The target was a bacterial CdiI immunity protein domain-containing protein.

Target sequence: MKAKQDIFDLLSLLKVFDANYVSDEDCLKLNGLNVNQPDDVITAVRSLLLPEFNTYPQGSQQRLIALLRSTIFESSEDFSALFDRIELAFDNEVVDKRAFMSALLVGIESDF

Starting antibody Fv (heavy chain H: and light chain L:, each numbered sequentially): VH: QITLKESGPTLVKPTQTLTLTCTVSGFSLSKQSFHWIRQPPGKALEWLGVIYYNDRKKYNAAFMSRLTITKDNSKNQVVLTMNNMDPVDTATYYCARRPRRVDGFAYWGQGTLVTVSS VL: DIQMTQSPSSLSASVGDRVTITCKASQDIGYYVAWYQQKPGKAPKLLIYDASSRATGVPDRFSGSGYGTDFTFTISSLQPEDIATYFCQQTVQAPWTFGQGTKLEIK

Folding the sequences together gives this model.
């Protein structure tokens, strides 16, 4: 199991979707999106996460992508430590946490 | 300008139900989350609960058996209901909000002191 | 629940002094800590979030640092208007919990 830093780094990627952080404008961008549809997650990533992520230092971007990828590939990972700490601002709840995190990665790595 | 204002009774008898209203000005409730936090005189702040923009709720386990938070979007109001009040529940009650990308409560109402006594 | 324990509980200092207040979390919370100022009869005012980020409009004499369980809040040169009680808060998970406060007075 990786260091405590890893969970807080992954949490930082989700904070833009945290129901405790979102503004009226952010909510409008998420309105109607289904958190269990990969294309809708990718839309949310492009709308809220990428503008902030793209301001991170290049090394930090690469490290976070590598961490997210390695965590998704760890078959024993159930993401409970992450999802127990955050309430997402989507209109519905995540059913498959791995699928959600995989769609998050696709959104981060895709062309604009 | 965004403002929050708590209103309700200042005196409640033991065993009675407290109802407080947070009136929000300057934006719509329907896309925001609101918290209730209280402070007993001379003591630490205690988080009571939150109602999210999508009406889901989370309560502090210490209070959840007697605590209800609701929204009335037509009146731009968030409502706290707390059953079976006791003198130890005497506190200033605040509604509060966290702004975008800030890990902290940056918006607070002025607070309302609720005294629970015979 | 995550407990936040502040030290000291009260503090007297002179104008111009450097003031340091500490907060210890009962478990690792990364950098997810906030600091508040509260004057009598008023709501708390957010000063610092994410351990070291100043909230909008907060003077640069206020600073914070720390990671994990041990956090420090500093006023670099105390001003008369800084008389208040100061609280830390963990911002990582519900129930969001606050320190008991440090009452700061001028000598």
């Amino acid at each position: 199991m990786k260091a405590k830093q890893d969970i807080f780094d992954l949490l930082s990627l989700l904070k833009v979707f945290d129901a405790n952080y979102v503004s009226d404008e952010d909510c409008l961008k998420l309105n109607g999106l289904n958190v269990n549809q990969p294309d809708d997650v990718i839309t949310a990533v492009r709308s809220l996460l990428l503008p902030e992520f793209n301001t991170y230092p290049q090394g930090s971007q690469q490290r976070l992508i590598a961490l997210l990828r390695s965590t998704i590939f760890e078959s024993s990972e159930d993401f409970s430590a992450l999802f127990d700490r955050i309430e997402l601002a989507f209109d519905n709840e995540v059913v498959d946490k791995r699928a959600f995190m995989s769609a998050l990665l696709v959104g981060i790595e895709s062309d604009f | 300008q965004i403002t929050l204002k708590e209103s309700g009774p200042t005196l409640v008898k033991p065993t009675q139900t407290l109802t407080l209203t947070c009136t929000v000005s300057g934006f719509s409730l329907s896309k925001q989350s609101f918290h209730w936090i209280r402070q007993p005189p001379g003591k630490a702040l205690e988080w009571l609960g939150v109602i999210y923009y999508n009406d889901r709720k989370k309560y502090n386990a210490a209070f959840m058996s007697r605590l209800t938070i609701t929204k009335d979007n037509s009146k731009n109001q968030v409502v706290l209901t707390m059953n079976n009040m006791d003198p130890v529940d005497t506190a200033t009650y605040y509604c509060a909000r966290r702004p975008r990308r800030v890990d902290g409560f940056a918006y607070w109402g002025q607070g309302t002191l609720v005294t629970v006594s015979s | 629940d995550i407990q936040m324990t502040q030290s000291p509980s009260s503090l007297s200092a002179s104008v111009g002094d450097r003031v340091t207040i500490t907060c210890k979390a009962s478990q690792d919370i990364g950098y997810y800590v906030a600091w508040y100022q509260q004057k009598p009869g008023k709501a708390p005012k957010l000063l610092i979030y994410d351990a070291s980020s100043r909230a909008t409009g907060v003077p640069d004499r206020f600073s914070g640092s720390g990671y994990g369980t041990d956090f420090t809040f500093t006023i670099s040169s105390l001003q008369p208007e800084d008389i208040a009680t100061y609280f830390c808060q963990q911002t990582v998970q519900a129930p969001w919990t606050f320190g008991q406060g440090t009452k700061l007075e001028i000598k």

All structures and mutation effects described here came from computational prediction, and none was measured.

## Round 1: H:R101V

In CDR-H3, H:R101 rested against target V16 and formed a salt bridge with target E52. Predicted affinity fell with H:R101V, so the starting design remained the incumbent. The valine could not be placed reliably, but losing the positive charge was a plausible cause.

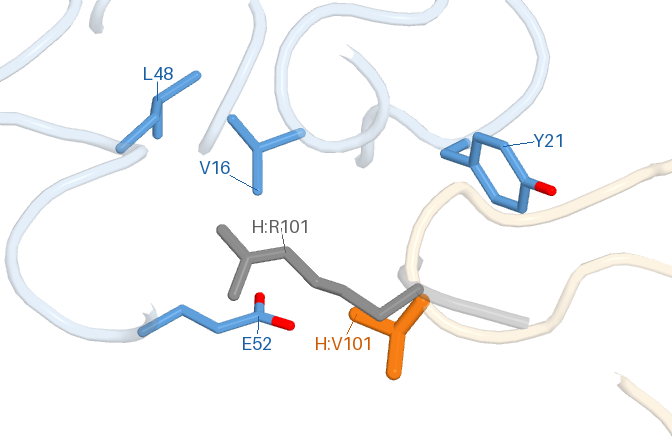
H:R101V overlaid on the earlier pose near target V16, Y21 and E52, with the old side chain gray, the new one orange and target residues blue. Here and below, any dashes link polar atoms that lie close in one sampled model; the description keeps to bonds found in a majority of the models.

## Round 2: H:K31Y and H:R98P

H:K31 in CDR-H1 touched target D24, and H:R98 in CDR-H3 lay against target N20. With H:K31Y and H:R98P, the modelled interface improved, and both were kept. The tyrosine reached target L28 as well as D24, while the proline only grazed N20. Broader packing or a stiffer loop may have helped, but the two were not separated.

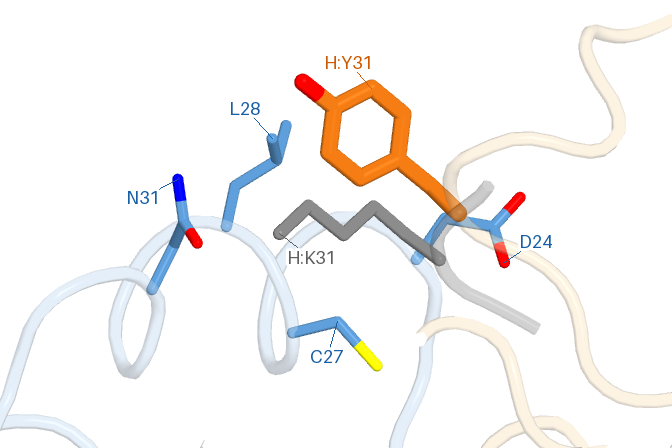
H:K31Y beside target D24, C27 and L28.

## Round 3: H:P99G

H:P99G replaced a CDR-H3 proline that only brushed target Y21. Computed binding went up, making this the incumbent. Glycine touched Y21 just as lightly, and L:Q93 lost its packing against target R85, so contacts did not explain the gain. Flexibility beside H:P98 may have suited the loop.

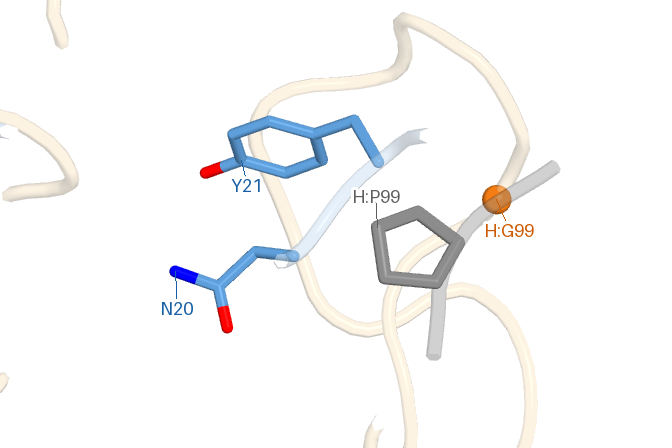
H:P99G near target N20 and Y21.

## Round 4: H:K58R

H:K58 in CDR-H2 had no consistent contact with the target. The predicted effect of H:K58R was negative, and it was dropped. The arginine skimmed target D84, and framework residue L:Y67 gained a hydrogen bond to target Q5; neither accounted for the decline.

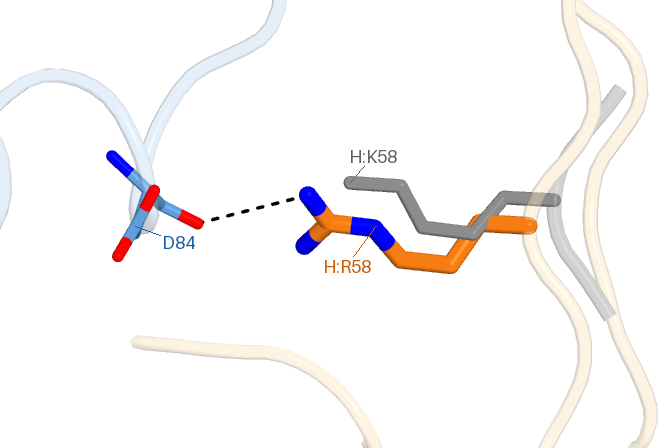
H:K58R near target D84.

## Round 5: H:R100E

H:R100E reversed the charge of a CDR-H3 residue that hydrogen-bonded to target S23 and formed a salt bridge with target D26. Predicted affinity rose, and the mutation was carried forward.

The glutamate stayed against S23 and hydrogen-bonded to the backbone of target D24, despite that residue's like charge. H:R101 left target V16 and E52 to lie against Y21 and pair with D26, while H:S33 and H:Y52 gained hydrogen bonds to target N20. This rearrangement probably outweighed the repulsion, with a neighbor taking over the old arginine's salt bridge.

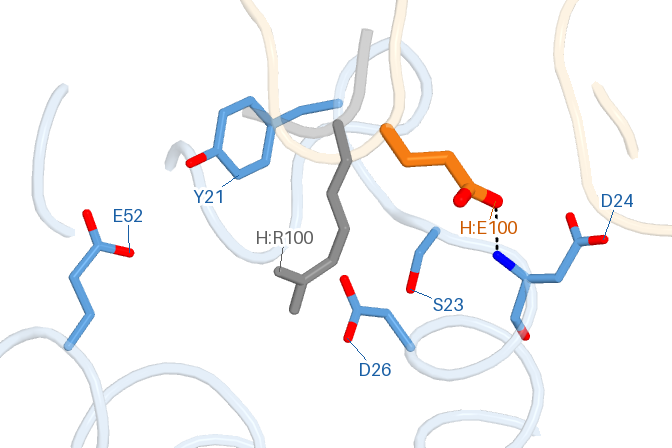
H:R100E among target Y21, S23, D24 and D26.

## Round 6: H:K58R

H:K58R was tried on the new incumbent, where the lysine lightly touched target D84. Computed binding was essentially unchanged, and lysine stayed. Arginine made only glancing contact with target D84 and E87, and H:Y52 lost its hydrogen bond to target N20. This peripheral position apparently offered arginine no useful partner.

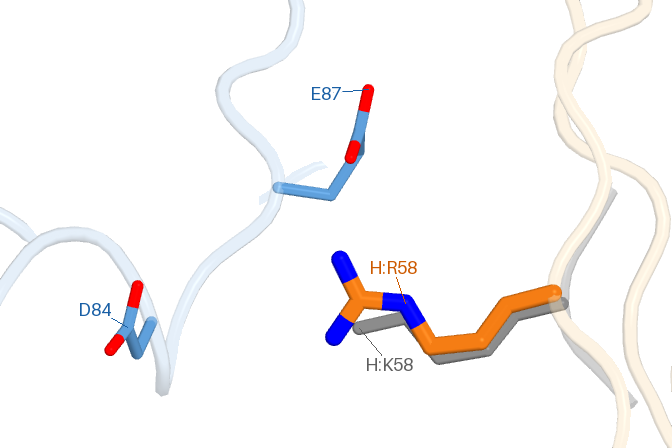
H:K58R near target D84 and E87.

## Round 7: H:R101K and H:D103Y

In CDR-H3, H:R101 engaged target Y21 and D26, while H:D103 formed a salt bridge with target K15 close to the like-charged D18. Together, H:R101K and H:D103Y had a neutral predicted effect and were not adopted.

Lysine preserved the arginine's interactions. Tyrosine lay against target K15, D18 and Y21 and hydrogen-bonded to D18, but light-chain packing against target Q5, L11 and K15 was lost. Gains and losses may have cancelled.

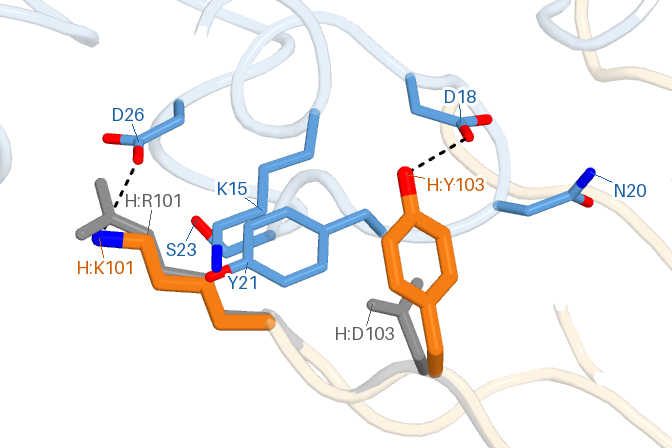
H:R101K and H:D103Y with target K15, D18, Y21 and D26.

## Round 8: H:R101N

H:R101N replaced the arginine that lay against target Y21, shared a backbone hydrogen bond with it and paired with target D26. Predicted affinity fell sharply, and the incumbent stood. Asparagine kept the Y21 interactions but not the salt bridge, suggesting that the charge mattered.

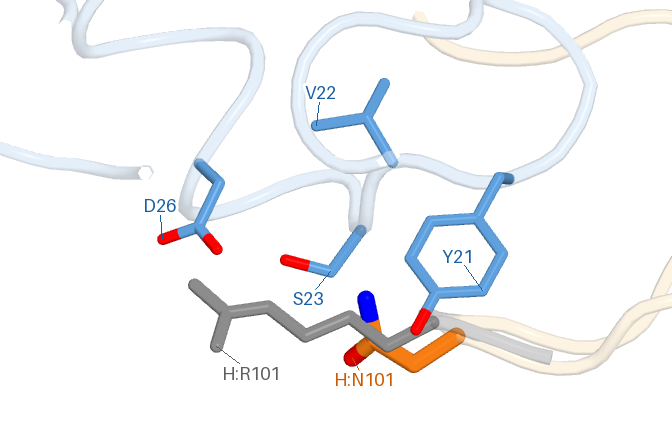
H:R101N beside target Y21, S23 and D26.

## Round 9: H:Y52R

H:Y52 in CDR-H2 sat against target A19 and E87 and hydrogen-bonded to target N20. H:Y52R was expected to hurt and was discarded. Arginine kept the N20 bond and added a salt bridge to E87, but lost contact with A19, and H:E100 lost its bond to the target D24 backbone. The new charge pair apparently could not make up for the ring's fit.

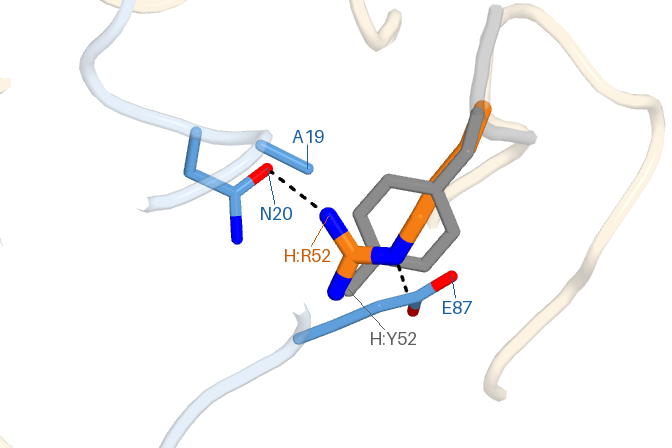
H:Y52R with target A19, N20 and E87.

## Round 10: H:G99Y and L:Y32F

H:G99 grazed target N20 and Y21, while L:Y32 in CDR-L1 covered target F8, L11 and K15. The modelled interface deteriorated with H:G99Y and L:Y32F, so neither was kept.

The new tyrosine scarcely reached Y21, and the phenylalanine lost K15, although L:D50 gained a salt bridge to it. H:Y52 and H:E100 also lost hydrogen bonds. Either added bulk in the loop or the missing light-chain hydroxyl could have been responsible.

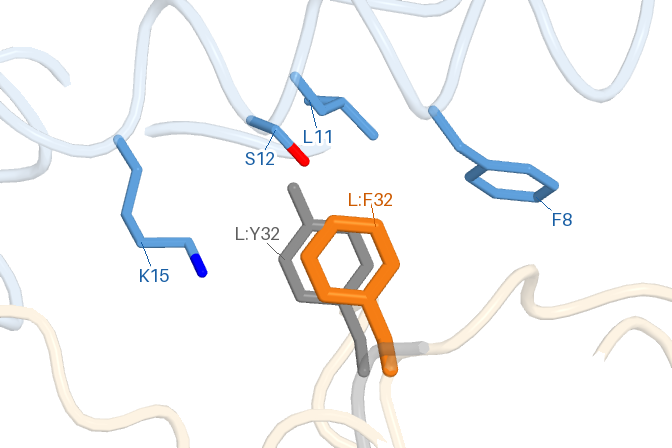
L:Y32F beside target F8, L11, S12 and K15.

## Round 11: H:Y53H and L:Q93L

H:Y53 in CDR-H2 hydrogen-bonded to the target backbone at A89 and F90, and L:Q93 in CDR-L3 to target R85. Computed binding went up with H:Y53H and L:Q93L, and both joined the incumbent.

Histidine kept the A89 bond and touched target C27, while leucine lay along target D84 and R85. H:N54 and H:R56 gained bonds to the target backbone at F90 and D91, respectively. The smaller ring may have let CDR-H2 settle, though the leucine could equally have contributed.

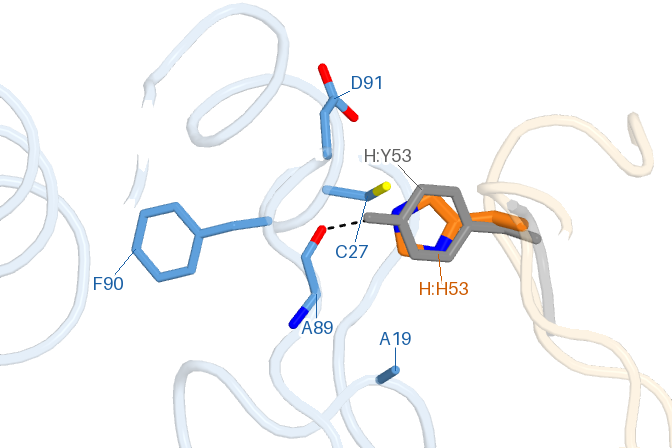
H:Y53H among target C27, A89, F90 and D91.

## Round 12: H:Y52H and L:V92Q

H:Y52 contacted target A19 and E87, and L:V92 in CDR-L3 touched target R85. H:Y52H with L:V92Q had a negative predicted effect, leaving the incumbent in place. Histidine retained its neighbors, and glutamine added contact with target F8 and a hydrogen bond to R85. H:S33 switched its bond from target N20 to the A19 backbone, but the contacts gave no clear explanation.

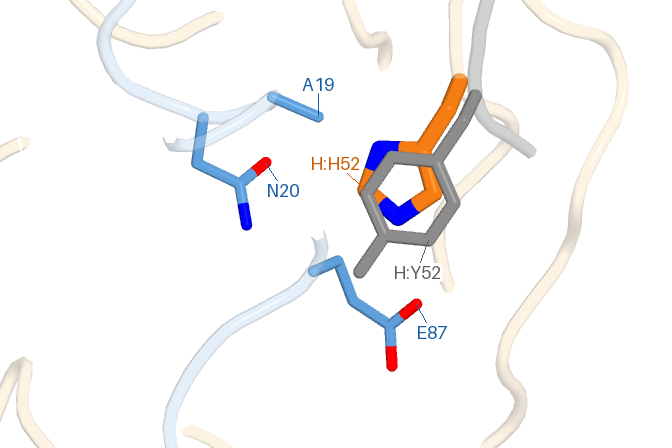
H:Y52H with target A19, N20 and E87.

## Round 13: H:Y52R and H:V102L

H:Y52R, at the site facing target A19 and E87, was combined with H:V102L in CDR-H3, where valine brushed target N20 and Y21. Computed binding went down steeply, and the pair was rejected.

Leucine remained at the margin. H:R52 formed a salt bridge with E87 while H:R56 lost its own, and H:S33 lost its N20 bond. The arginines may have competed here, although the leucine's share of the loss was unknown.

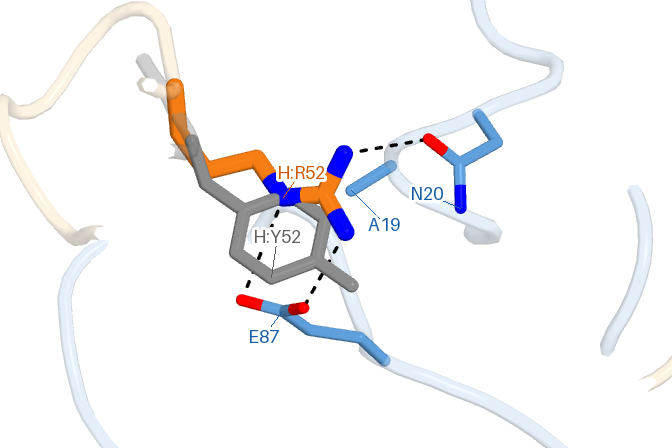
H:Y52R near target A19, N20 and E87.

## Round 14: L:V92I and L:L93K

L:V92 and L:L93 both lay against target R85, with the leucine also touching target D84. Predicted affinity fell with L:V92I and L:L93K, and the incumbent held. Isoleucine reached target F8, but lysine brought a positive charge near R85, and L:Y32 lost contact with target L11 and K15. Repulsion or disturbed packing could have explained the result.

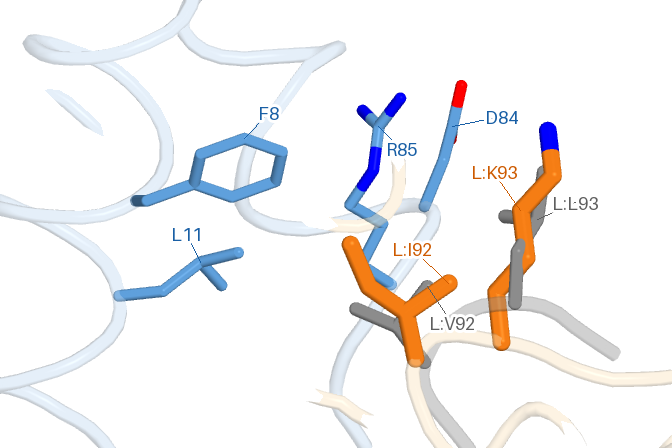
L:V92I and L:L93K with target F8, L11, D84 and R85.

## Round 15: H:R101Y

H:R101Y put a ring in place of the arginine that engaged target Y21 and D26. The modelled interface deteriorated, so arginine stayed. Tyrosine spread across target Y21, V22 and S23 and hydrogen-bonded to S23 and D26. Even this broader contact seemed a poor substitute for a salt bridge.

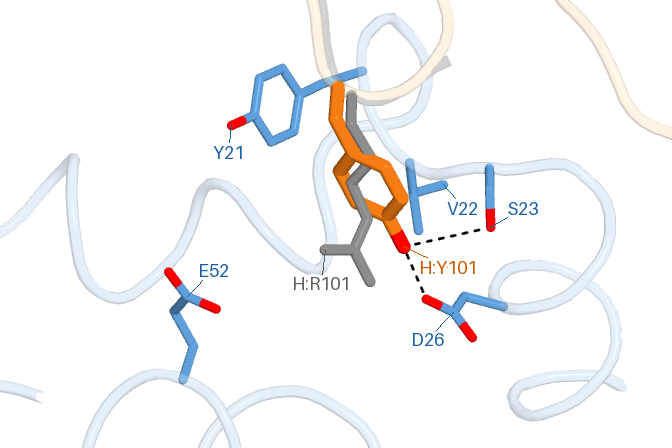
H:R101Y beside target Y21, V22, S23 and D26.

## Round 16: H:Y31T

H:Y31 covered target D24, C27 and L28. H:Y31T left predicted affinity about level and was not retained. Threonine touched the same residues and hydrogen-bonded to D24, suggesting that this patch did not require a ring.

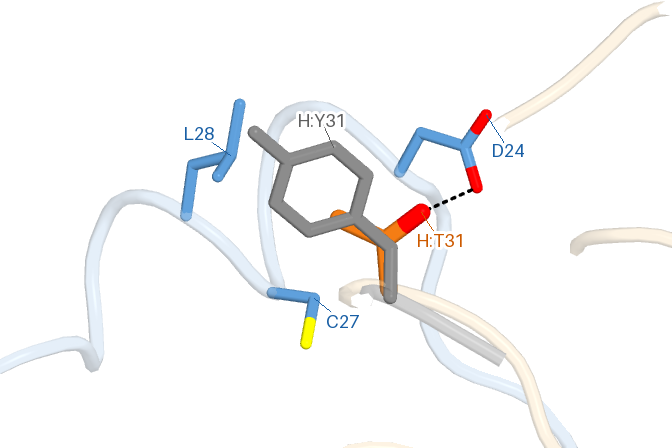
H:Y31T with target D24, C27 and L28.

## Round 17: H:D103F

H:D103 paired with target K15, touched target Y21 and sat near the like-charged D18. H:D103F was expected neither to help nor to hurt, and aspartate stayed. Phenylalanine lay against K15, D18 and Y21, while L:Y32 lost its K15 contact. Added packing and relief of repulsion may have offset the lost salt bridge.

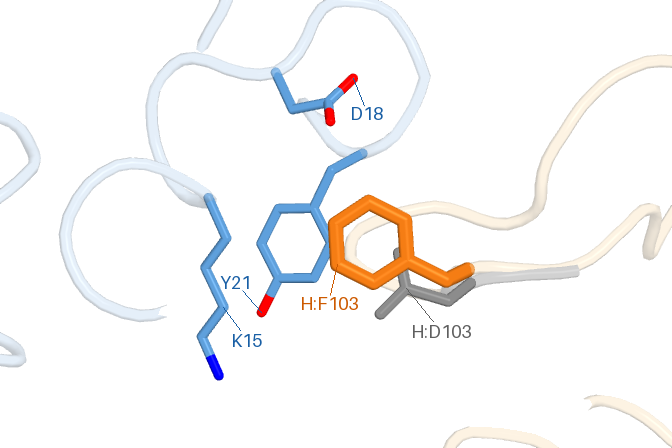
H:D103F among target K15, D18 and Y21.

## The final design and what the predictions favored

The best design was the incumbent from round 11, carrying H:K31Y, H:Y53H, H:R98P, H:P99G, H:R100E and L:Q93L. Its predicted binding was far better than that of the starting antibody, and its interface was modelled with confidence.

Final sequence: VH: QITLKESGPTLVKPTQTLTLTCTVSGFSLSYQSFHWIRQPPGKALEWLGVIYHNDRKKYNAAFMSRLTITKDNSKNQVVLTMNNMDPVDTATYYCARPGERVDGFAYWGQGTLVTVSS VL: DIQMTQSPSSLSASVGDRVTITCKASQDIGYYVAWYQQKPGKAPKLLIYDASSRATGVPDRFSGSGYGTDFTFTISSLQPEDIATYFCQQTVLAPWTFGQGTKLEIK

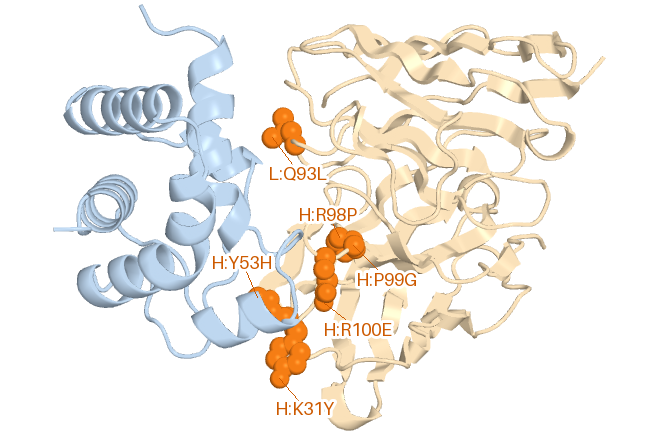
The final complex, with the target pale blue, the binder pale orange and mutated side chains as orange spheres.

The predictions most clearly favored a long, positive side chain at H:101, within reach of target D26: arginine, or possibly lysine. Around it they favored glycine at H:99 and glutamate at H:100, on a loop carrying H:P98. Polar H:Q32, H:S33 and H:H35 supplied hydrogen bonds along target N20 to D24.

In CDR-H2, the preferred arrangement had tyrosine at H:52 against target A19 and E87, H:R56 paired with E87, and H:H53, H:N54 and H:R56 bonding to the target backbone from L88 to D91. On the light chain, L:Y32 covered target F8, L11 and K15, while aliphatic L:V92 and L:L93 lay against target R85. The choices at H:53, H:98 and these light-chain sites were less certain, having been changed only in pairs.

H:31 accepted tyrosine or threonine, and H:103 aspartate or an aromatic ring. The predictions argued against a neutral residue at H:101, arginine at H:52 and, more tentatively, bulk at H:99 or a positive charge at L:93 beside target R85.